User: The target here is a leucine-rich repeat protein from Saccharophagus degradans, possibly only one domain of it. The binder is an 83-residue minibinder.
Target sequence: MVNKILCAAILANLLTGCAKYSVAVNDNTVYTPPPIFTAFSTPDRNLQRCIDATIKENHLTQAEQLKRLFCPNSEIKNLNGIEIFKGIVVLDLSNNQIVDITPIKALQNVKQVNLAGNAIETLAPLANNKKLEQVLAAKNAKLECDSTVPLKHIKELSLPAHCNN
Starting binder sequence: MADELIELKIELRFLIEYMKSKTKYYKDKIRRAIDNGGSPDEIEEIMRQAMRELRRYKRQIRKEERKIKDEKKKNKKKKKKND

This is the structural model for those sequences.
């Protein structure tokens, strides 16, 4: 009886410092995984859902851990909010309803981007994405072909047929 | 023309990145199931799901590789005709 009271007092003191340790009581699990990253929002619900699913599936705890984002055929219109995911290397946004790709400017680590099958009118925002190696921009019927001039340094650049380069 | 070959090559590279991402996902999922004391039946089901999905990506990659090979043959034919 005395030992049980002393153990309860020791346990109460440890609770104030137990933020670092998750300990199961009654022989349950002794490990609690770190919480996933949730500190963001995007105006486009379809973009939000795609990013949320990617974070959840990969148990990402920080924005910069998101390296590959695949959101094809997702009815995305607005890319605002994507700017915080600076670790993105591979980005698939094909077959959406995107017009303005300016937010991709902030993604300075992107190497591969698929923008095929959108409503993009200019690729000029990509001019300063210096790590870009592959850009797929086919099936953007209103793309202004002159907007691709600053992008000629990209090793593999696929454009709509009307831009015949 | 050359634009079609470039498009196919970029598509192949994306398929490979999709497969890499899913491989990592299933490896991590199996590891977590083992660490959390998952049953042999649970682990076996995760492995079956992984095999189905990775086989699908491998088939898509082979199909894309055939398209690239065929496009290279078309380009060789056009070059011979122009010469």
């Amino acid at each position: 009886m005395v030992n049980k009271i002393l153990c309860a007092a020791i346990l109460a003191n440890l609770l104030t410092g137990c933020a670092k340790y998750s300990v199961a009581v009654n022989d349950n699990t002794v490990y609690t995984p770190p919480p996933i990253f949730t500190a963001f929002s995007t105006p486009d619900r379809n973009l939000q859902r795609c990013i949320d699913a990617t974070i959840k599936e990969n148990h990402l705890t920080q924005a910069e851990q998101l390296k590959r984002l695949f959101c094809p055929n997702s009815e995305i219109k607005n890319l605002n909010g994507i700017e915080i995911f600076k670790g993105i290397v591979v980005l698939d946004l094909s077959n959406n309803q995107i017009v303005d790709i300016t937010p991709i400017k902030a993604l300075q680590n992107v190497k591969q981007v698929n923008l095929a099958g959108n409503a993009i009118e200019t690729l000029a925002p990509l001019a300063n994405n210096k790590k870009l190696e592959q850009v797929l921009a086919a099936k953007n019927a209103k793309l202004e072909c002159d907007s691709t001039v600053p992008l000629k340094h990209i090793k593999e650049l696929s454009l709509p047929a009307h831009c015949n380069n | 023309m050359a634009d079609e070959l470039i498009e196919l090559k970029i598509e192949l590279r994306f398929l490979i990145e999709y497969m890499k991402s899913k491989t990592k996902y299933y490896k991590d999922k199996i590891r977590r199931a083992i660490d959390n004391g998952g049953s042999p039946d649970e682990i076996e089901e995760i492995m079956r799901q992984a095999m189905r999905e990775l086989r699908r990506y491998k088939r898509q990659i082979r199909k894309e590789e055939r398209k690239i090979k065929d496009e290279k043959k078309k380009n060789k034919k056009k070059k011979k005709k122009n010469d």
What does the site look like?

Reply: Leucine-rich repeats stack into a curved solenoid with a strand in each repeat. The binder's first helix lies across several of those strands. The target surface there is mixed: greasy V90, L91, V113 and L136, aromatic F70, polar Q112, N114 and Q134, and charged R68, D92 and E156. E57, on a helix, and H59, in a loop, sit at one edge. Every structure here, and every gain, loss or null result, is a computational estimate, not a measurement.

User: Trial 1 combines E7L, F14Y and K22R, all on helix 1. What do the old residues touch, and what happens?

Reply: Binder E7 rests on target L136, F14 covers V90, L91, D92, Q112, V113 and N114, and K22 only grazes E57. The triple variant is predicted to bind much more weakly, so the start remains the best design so far. The model no longer settles on a placement, so there are no new contacts to read. Tyrosine's added hydroxyl may suit the greasy part of F14's site poorly, but the three changes can't be separated.

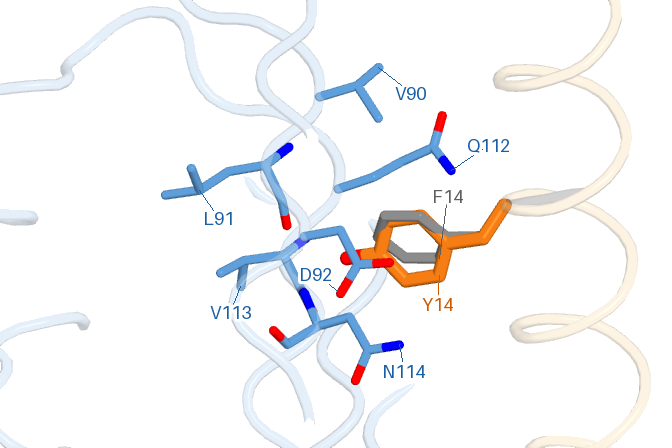
F14Y near target V90, L91, D92, Q112, V113 and N114, with the old side chain gray, the new one orange and the target blue. Here and below, any dashes link polar atoms that lie close in one sampled model; the text goes by what most predictions agree on, which may be fewer bonds.

User: Trial 2 makes one change, Y18L. What is at stake?

Reply: Y18, on helix 1, lies against target F70 and D92 and hydrogen-bonds to D92. Leucine is a much poorer predicted binder here, and the best design so far is unchanged. Again no placement is trustworthy. Leucine is greasy but has neither a ring to set against F70 nor a polar group for D92, which probably explains the loss.

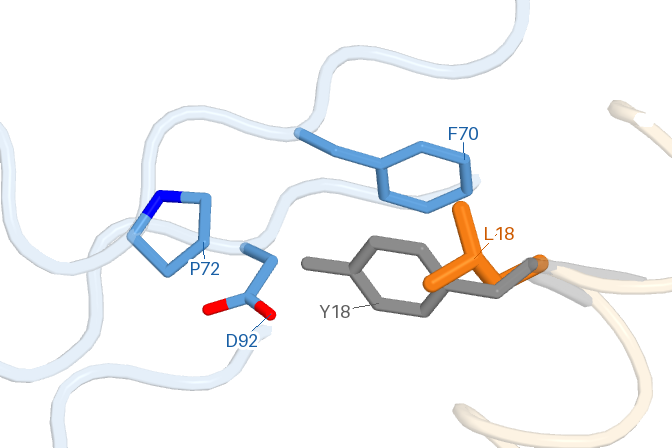
Y18L near target F70, P72 and D92.

User: Trial 3 tries F14W, Y25N and R32L together. Does a bigger ring at 14 work?

Reply: F14 has the broad strand contacts already described. Further along the helix, Y25 rests on target E57, and R32 touches and hydrogen-bonds to H59. Together the changes are predicted to weaken binding greatly, and none is kept. With no reliable pose, the blame can't be assigned. Tryptophan's bulk is one possible cause; leucine's inability to hydrogen-bond to H59 is another.

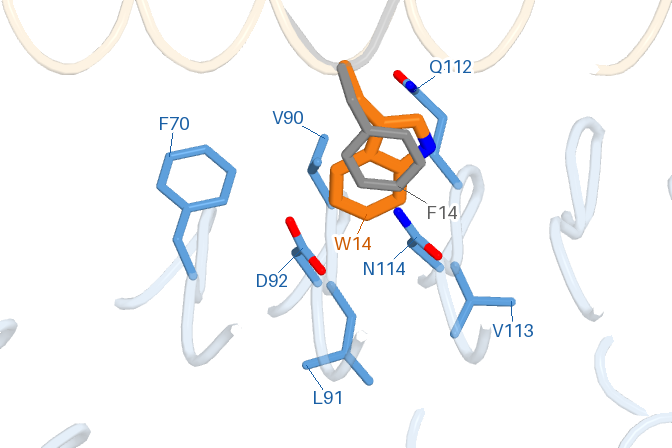
F14W near target F70, V90, L91, D92, Q112, V113 and N114.

User: Trial 4 sets I10L, R13V and K20D on the best design so far. What do those three do beforehand?

Reply: I10 sits on target Q134, L136 and E156, R13 lies along Q134, and K20 is close to R68, where two positive charges face each other. The combination is predicted to be neutral, so the best design so far stands. L10 keeps all of I10's contacts, V13 touches Q112 and Q134 only lightly, and D20 forms a salt bridge with R68. Elsewhere K9 pairs with E156, but Y18 leaves D92 for P72 and F14 loses L91. The new charge pairing may be offset by those losses.

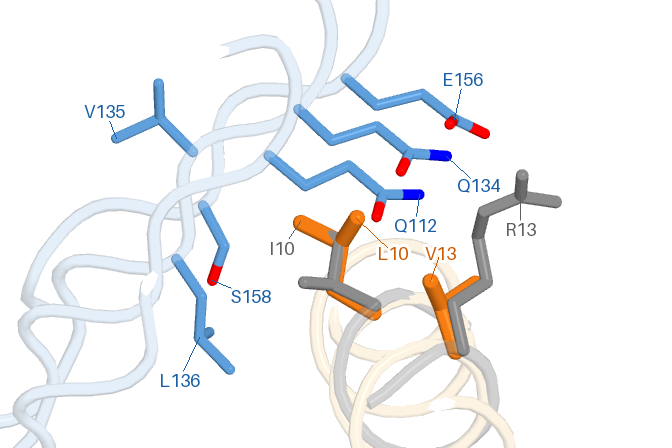
I10L and R13V near target Q112, Q134, V135, L136, E156 and S158.

User: Trial 5 is F14R alone. Can a long, charged side chain replace the ring?

Reply: It would have to replace F14's contacts with V90, L91, D92, Q112, V113 and N114. It is computed to be strongly unfavorable, with no dependable pose, and F14 stays. As the only change, it carries the whole loss. A positive charge is probably a poor match for V90, L91 and V113, even with D92 nearby.

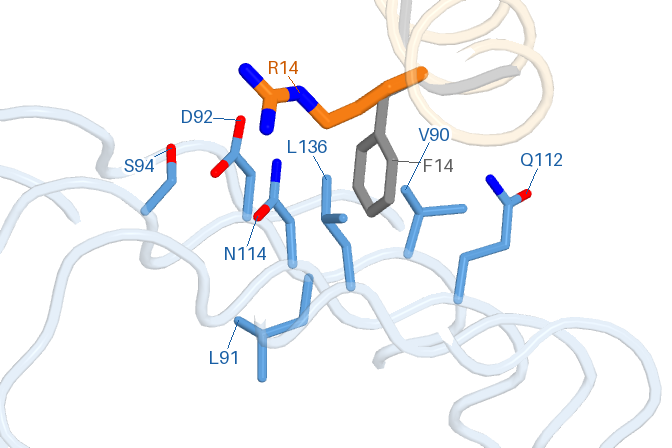
F14R near target V90, L91, D92, S94, Q112, N114 and L136.

User: Trial 6 brings E17W, S21Y and M47K. Where are these?

Reply: E17 and S21 are on helix 1: E17 makes a salt bridge with target R68 and touches V90, while S21 rests on F70. M47, on helix 2, has no steady contact. The trio is predicted to bind far more weakly, and the best design so far is unchanged. The pose is lost, so contacts can't assign blame. Tryptophan can't replace E17's negative charge beside R68, which is a plausible reason.

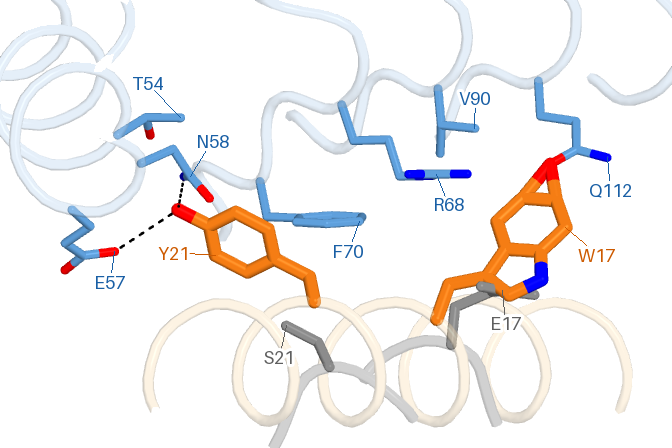
E17W and S21Y near target T54, E57, N58, R68, F70, V90 and Q112.

User: Trial 7 pairs F14L with D3E and Y25R. Is a smaller greasy residue enough at 14?

Reply: F14 holds its strand patch, D3 just brushes target S158, and Y25 rests on E57. The set is predicted to be highly deleterious, and nothing is carried forward. No firm pose emerges. Leucine stays greasy but gives up the aromatic ring, which may matter, though D3E and Y25R remain possible contributors.

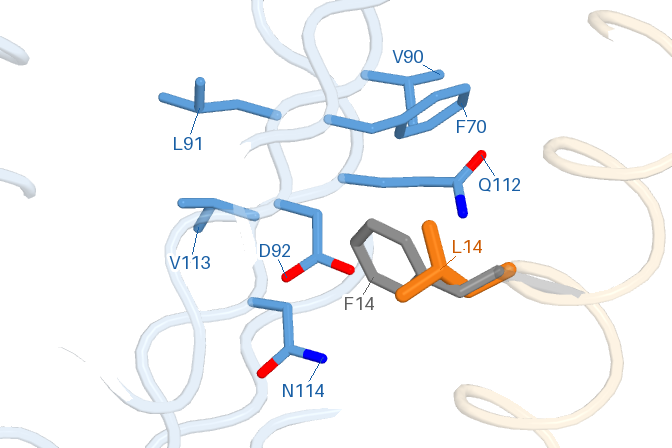
F14L near target F70, V90, L91, D92, Q112, V113 and N114.

User: Trial 8 has I6L, R13V and E17R. What are the old contacts?

Reply: I6 sits on target E156, R13 on Q134, and E17 pairs with R68 while touching V90. Together these changes make a much poorer predicted binder, and the best design so far holds. The placement is not credible enough to read. E17R sets positive against positive at R68, a likely problem, but this trial can't isolate it.

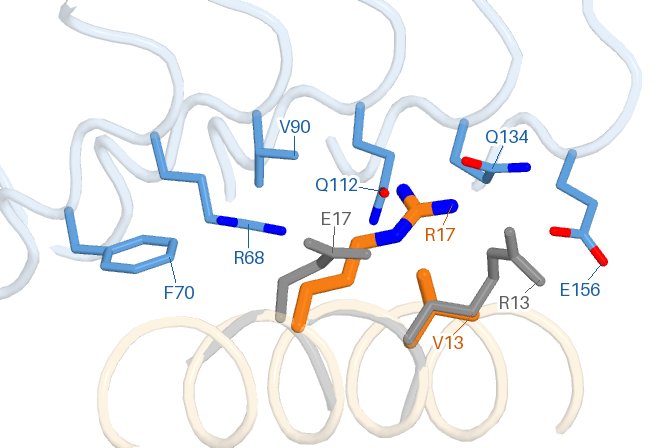
E17R and R13V near target R68, F70, V90, Q112, Q134 and E156.

User: Trial 9 uses I6V, E17S and R32K. Is serine any gentler at 17?

Reply: The old residues are I6 against E156, E17 bridging to R68, and R32 bonded to H59. This trio too is predicted to weaken binding by a wide margin, so all three old residues stay. There is no usable pose. Serine brings no like charge but can't form the salt bridge, so losing that pairing may contribute.

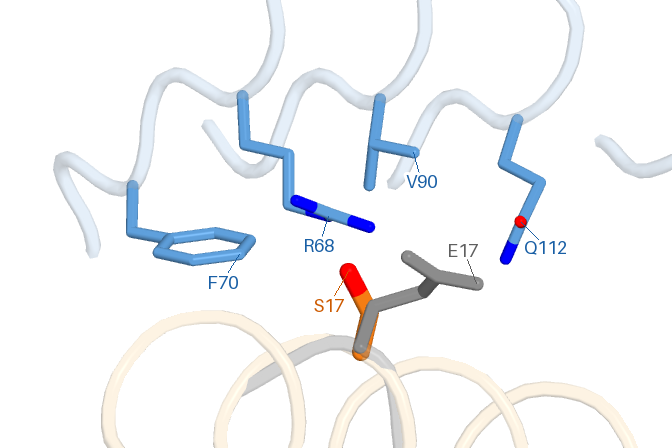
E17S near target R68, F70, V90 and Q112.

User: Trial 10 tests R13V by itself. Does the arginine matter?

Reply: R13 lies along target Q134. Valine is predicted to bind more tightly, and R13V is carried forward. V13 now rests on Q112, and D3 gains contact with N164. Trading one glutamine for another hardly explains the gain; shedding a charge that had no partner may help.

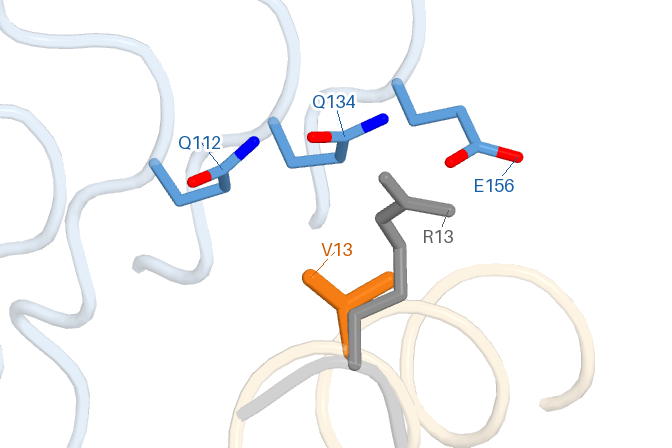
R13V near target Q112, Q134 and E156.

User: Trial 11 adds M1G, D3P and K24D to that. What do those residues do?

Reply: M1 and K24 have no steady target contact, while D3 touches and hydrogen-bonds to N164. The set is predicted to strengthen binding, so all three changes join R13V in the best design so far. The pose shifts. P3 still touches N164 without the hydrogen bond, G1 contacts nothing, and D24 forms a salt bridge with R68. D28 also gains a hydrogen bond to H59. The new opposite-charge pairing at R68 is a reasonable explanation, but no single change can claim the credit.

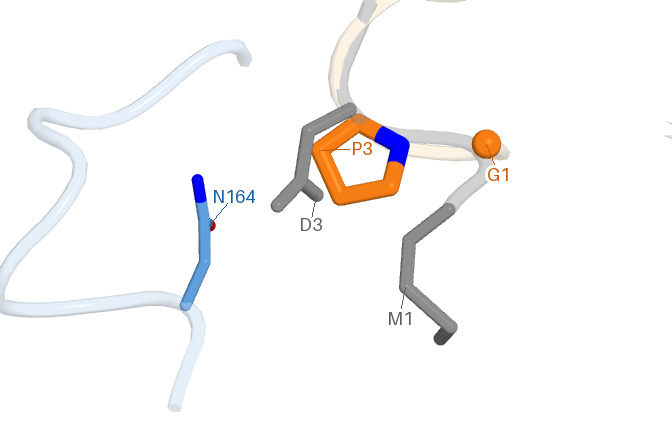
D3P and M1G near target N164.

User: Trial 12 is N36A, near the end of helix 1. Does it touch the target?

Reply: N36 has no steady contact. The change is predicted to be neutral, and N36 stays. A36 makes no contact either, although the pose shifts and K9 comes to rest on E156. A position away from the interface would be expected to matter little.

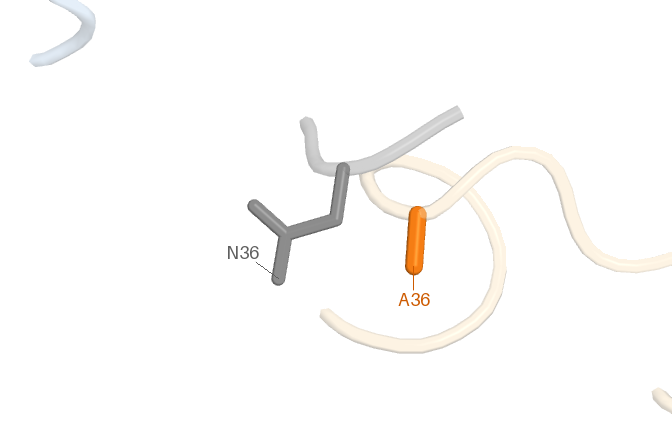
N36A, with no target residue close enough to be drawn.

User: Trial 13 is E11Q, E17R and G38E. Which of these face the target?

Reply: E17 does, through R68 and V90. E11 touches L136 only faintly, and G38, in a loop, touches nothing steadily. The combination is predicted to be severely deleterious, leaving the best design so far as it was. With the pose gone, like charges at R17 and R68 are a likely but unproven cause.

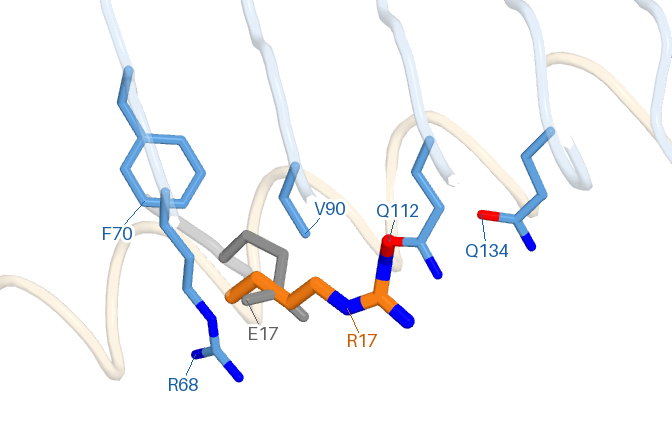
E17R near target R68, F70, V90, Q112 and Q134.

User: Trial 14 isolates S21Y. What could a tyrosine reach?

Reply: S21 starts with contact to F70 alone. The larger residue is predicted to make no real difference, so S21 is retained. Y21 does reach further: it touches N58, R68 and F70 and hydrogen-bonds to E57 and N58. But the pose shifts, and Y18 loses its contact and hydrogen bond with D92. The gains and losses may simply cancel.

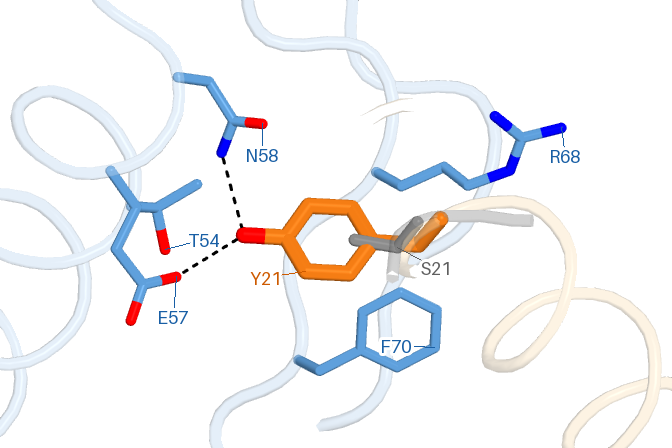
S21Y near target T54, E57, N58, R68 and F70.

User: Trial 15 keeps that S21Y idea and adds I6L and Y25T. What changes hands?

Reply: I6 now rests on E156 and S158, S21 on F70, and Y25 on E57. The trio is computed to be neither favorable nor unfavorable, and none of it is adopted. L6 keeps both of I6's contacts, Y21 again reaches E57, N58, R68 and F70, and T25 stays on E57 while hydrogen-bonding to N58. In exchange, Y18 lets go of D92 and F14 of L91, again a plausible balance.

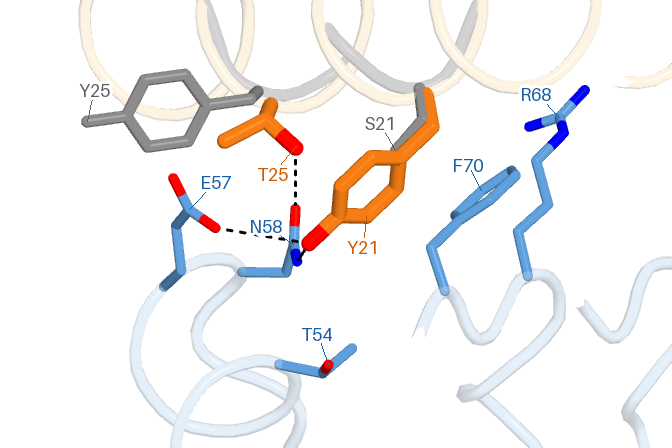
S21Y and Y25T near target T54, E57, N58, R68 and F70.

User: Trial 16 puts E17R alongside S21Y and Y25T. Does the company help?

Reply: The old trio is E17 on R68 and V90, S21 on F70, and Y25 on E57. The variant is predicted to bind more weakly, a plain loss, and is set aside. This time there is a pose to read. R17 touches V90 and Q112 and hydrogen-bonds to Q134, while Y21 and T25 both bond to N58. E7 pairs with K139, and R32 bonds to the backbone of E57. However, I6 loses E156 and S158, and I10 loses Q134. Losing the E17–R68 salt bridge probably outweighs the new bonds.

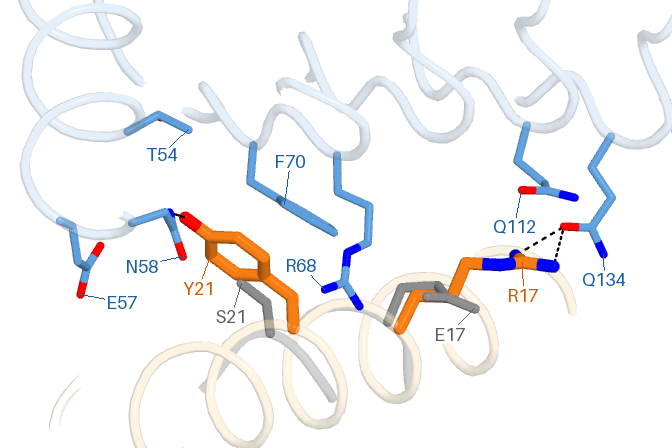
E17R and S21Y near target T54, E57, N58, R68, F70, Q112 and Q134.

User: Trial 17 is E17R alone. What does it show?

Reply: E17's salt bridge to R68 and contact with V90 are all that is at stake. Arginine alone is predicted to weaken binding heavily, with no secure pose, so E17 stays. Reversing the charge opposite R68 is the likeliest reason. The loss in trial 16 is smaller, so Y21 and T25 may jointly soften it.

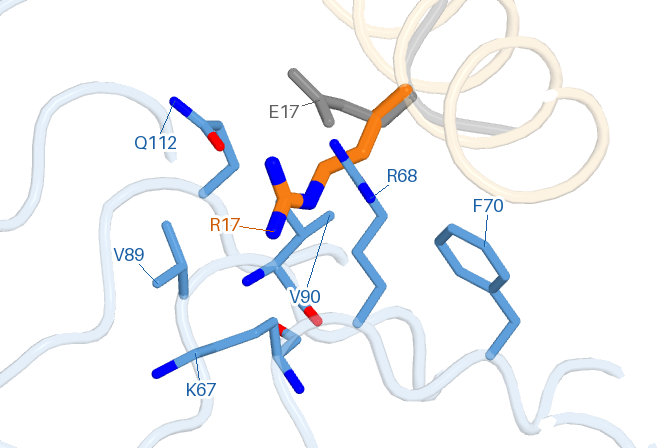
E17R near target K67, R68, F70, V89, V90 and Q112.

User: Trial 18 combines P3A, S21Y and G38E. What is there to lose?

Reply: P3 rests on N164, S21 on F70, and G38 on nothing. The result is predicted to be neutral, and the best design so far is kept. A3 only skims N164, E38 finds no contact, and Y21 makes its usual reach to E57, N58, R68 and F70. Y18 again gives up D92, and F14 gives up L91, so gains and losses may offset once more.

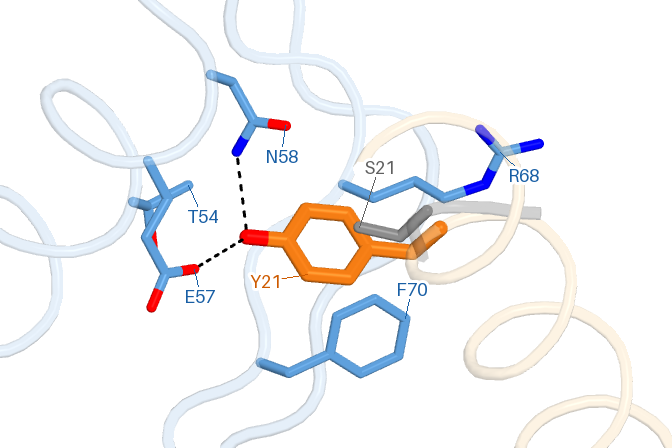
S21Y near target T54, E57, N58, R68 and F70.

User: Which design is the best overall?

Reply: It is the one from trial 11, carrying R13V, M1G, D3P and K24D, and it is predicted to bind better than the start.
Final binder sequence: GAPELIELKIELVFLIEYMKSKTDYYKDKIRRAIDNGGSPDEIEEIMRQAMRELRRYKRQIRKEERKIKDEKKKNKKKKKKND

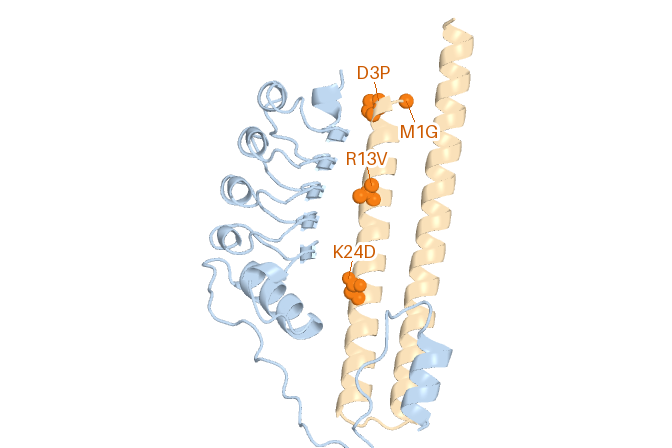
The whole final complex, with the target pale blue, the binder pale orange and the side chains that differ from the start as orange spheres.

User: So what does this target want from a binder?

Reply: The predictions favor one helix laid across the strands, with three positions at its heart. Position 14 wants phenylalanine over V90, L91 and V113: arginine alone fails badly, and tyrosine, tryptophan and leucine appear only in groups that fail. Position 17 wants a negative charge facing R68. Arginine is costly alone and in every group, while tryptophan and serine appear only in failing groups. Position 18 favors tyrosine over leucine, beside F70 and D92, though its D92 contact can be lost without net cost when Y21 makes new ones.

Around that core, position 13 prefers uncharged valine to arginine. Positions 6 and 10 suit greasy side chains, and leucine appears at each in a neutral group. Position 21 accepts serine or tyrosine about equally. Threonine at 25 also appears in a neutral group, while asparagine and arginine there remain unresolved. Aspartate at 24 offers R68 a second partner, but its value is unproven, since it arrives with other changes and a similar pairing from D20 brings no net gain. R32 is worth keeping near H59, though its replacements are never tested alone.

Above all, the predictions advise against placing positive charge opposite R68 or on the greasy strand patch. They also warn that a new contact is no guarantee of a gain, because a shift in pose can cost contacts elsewhere.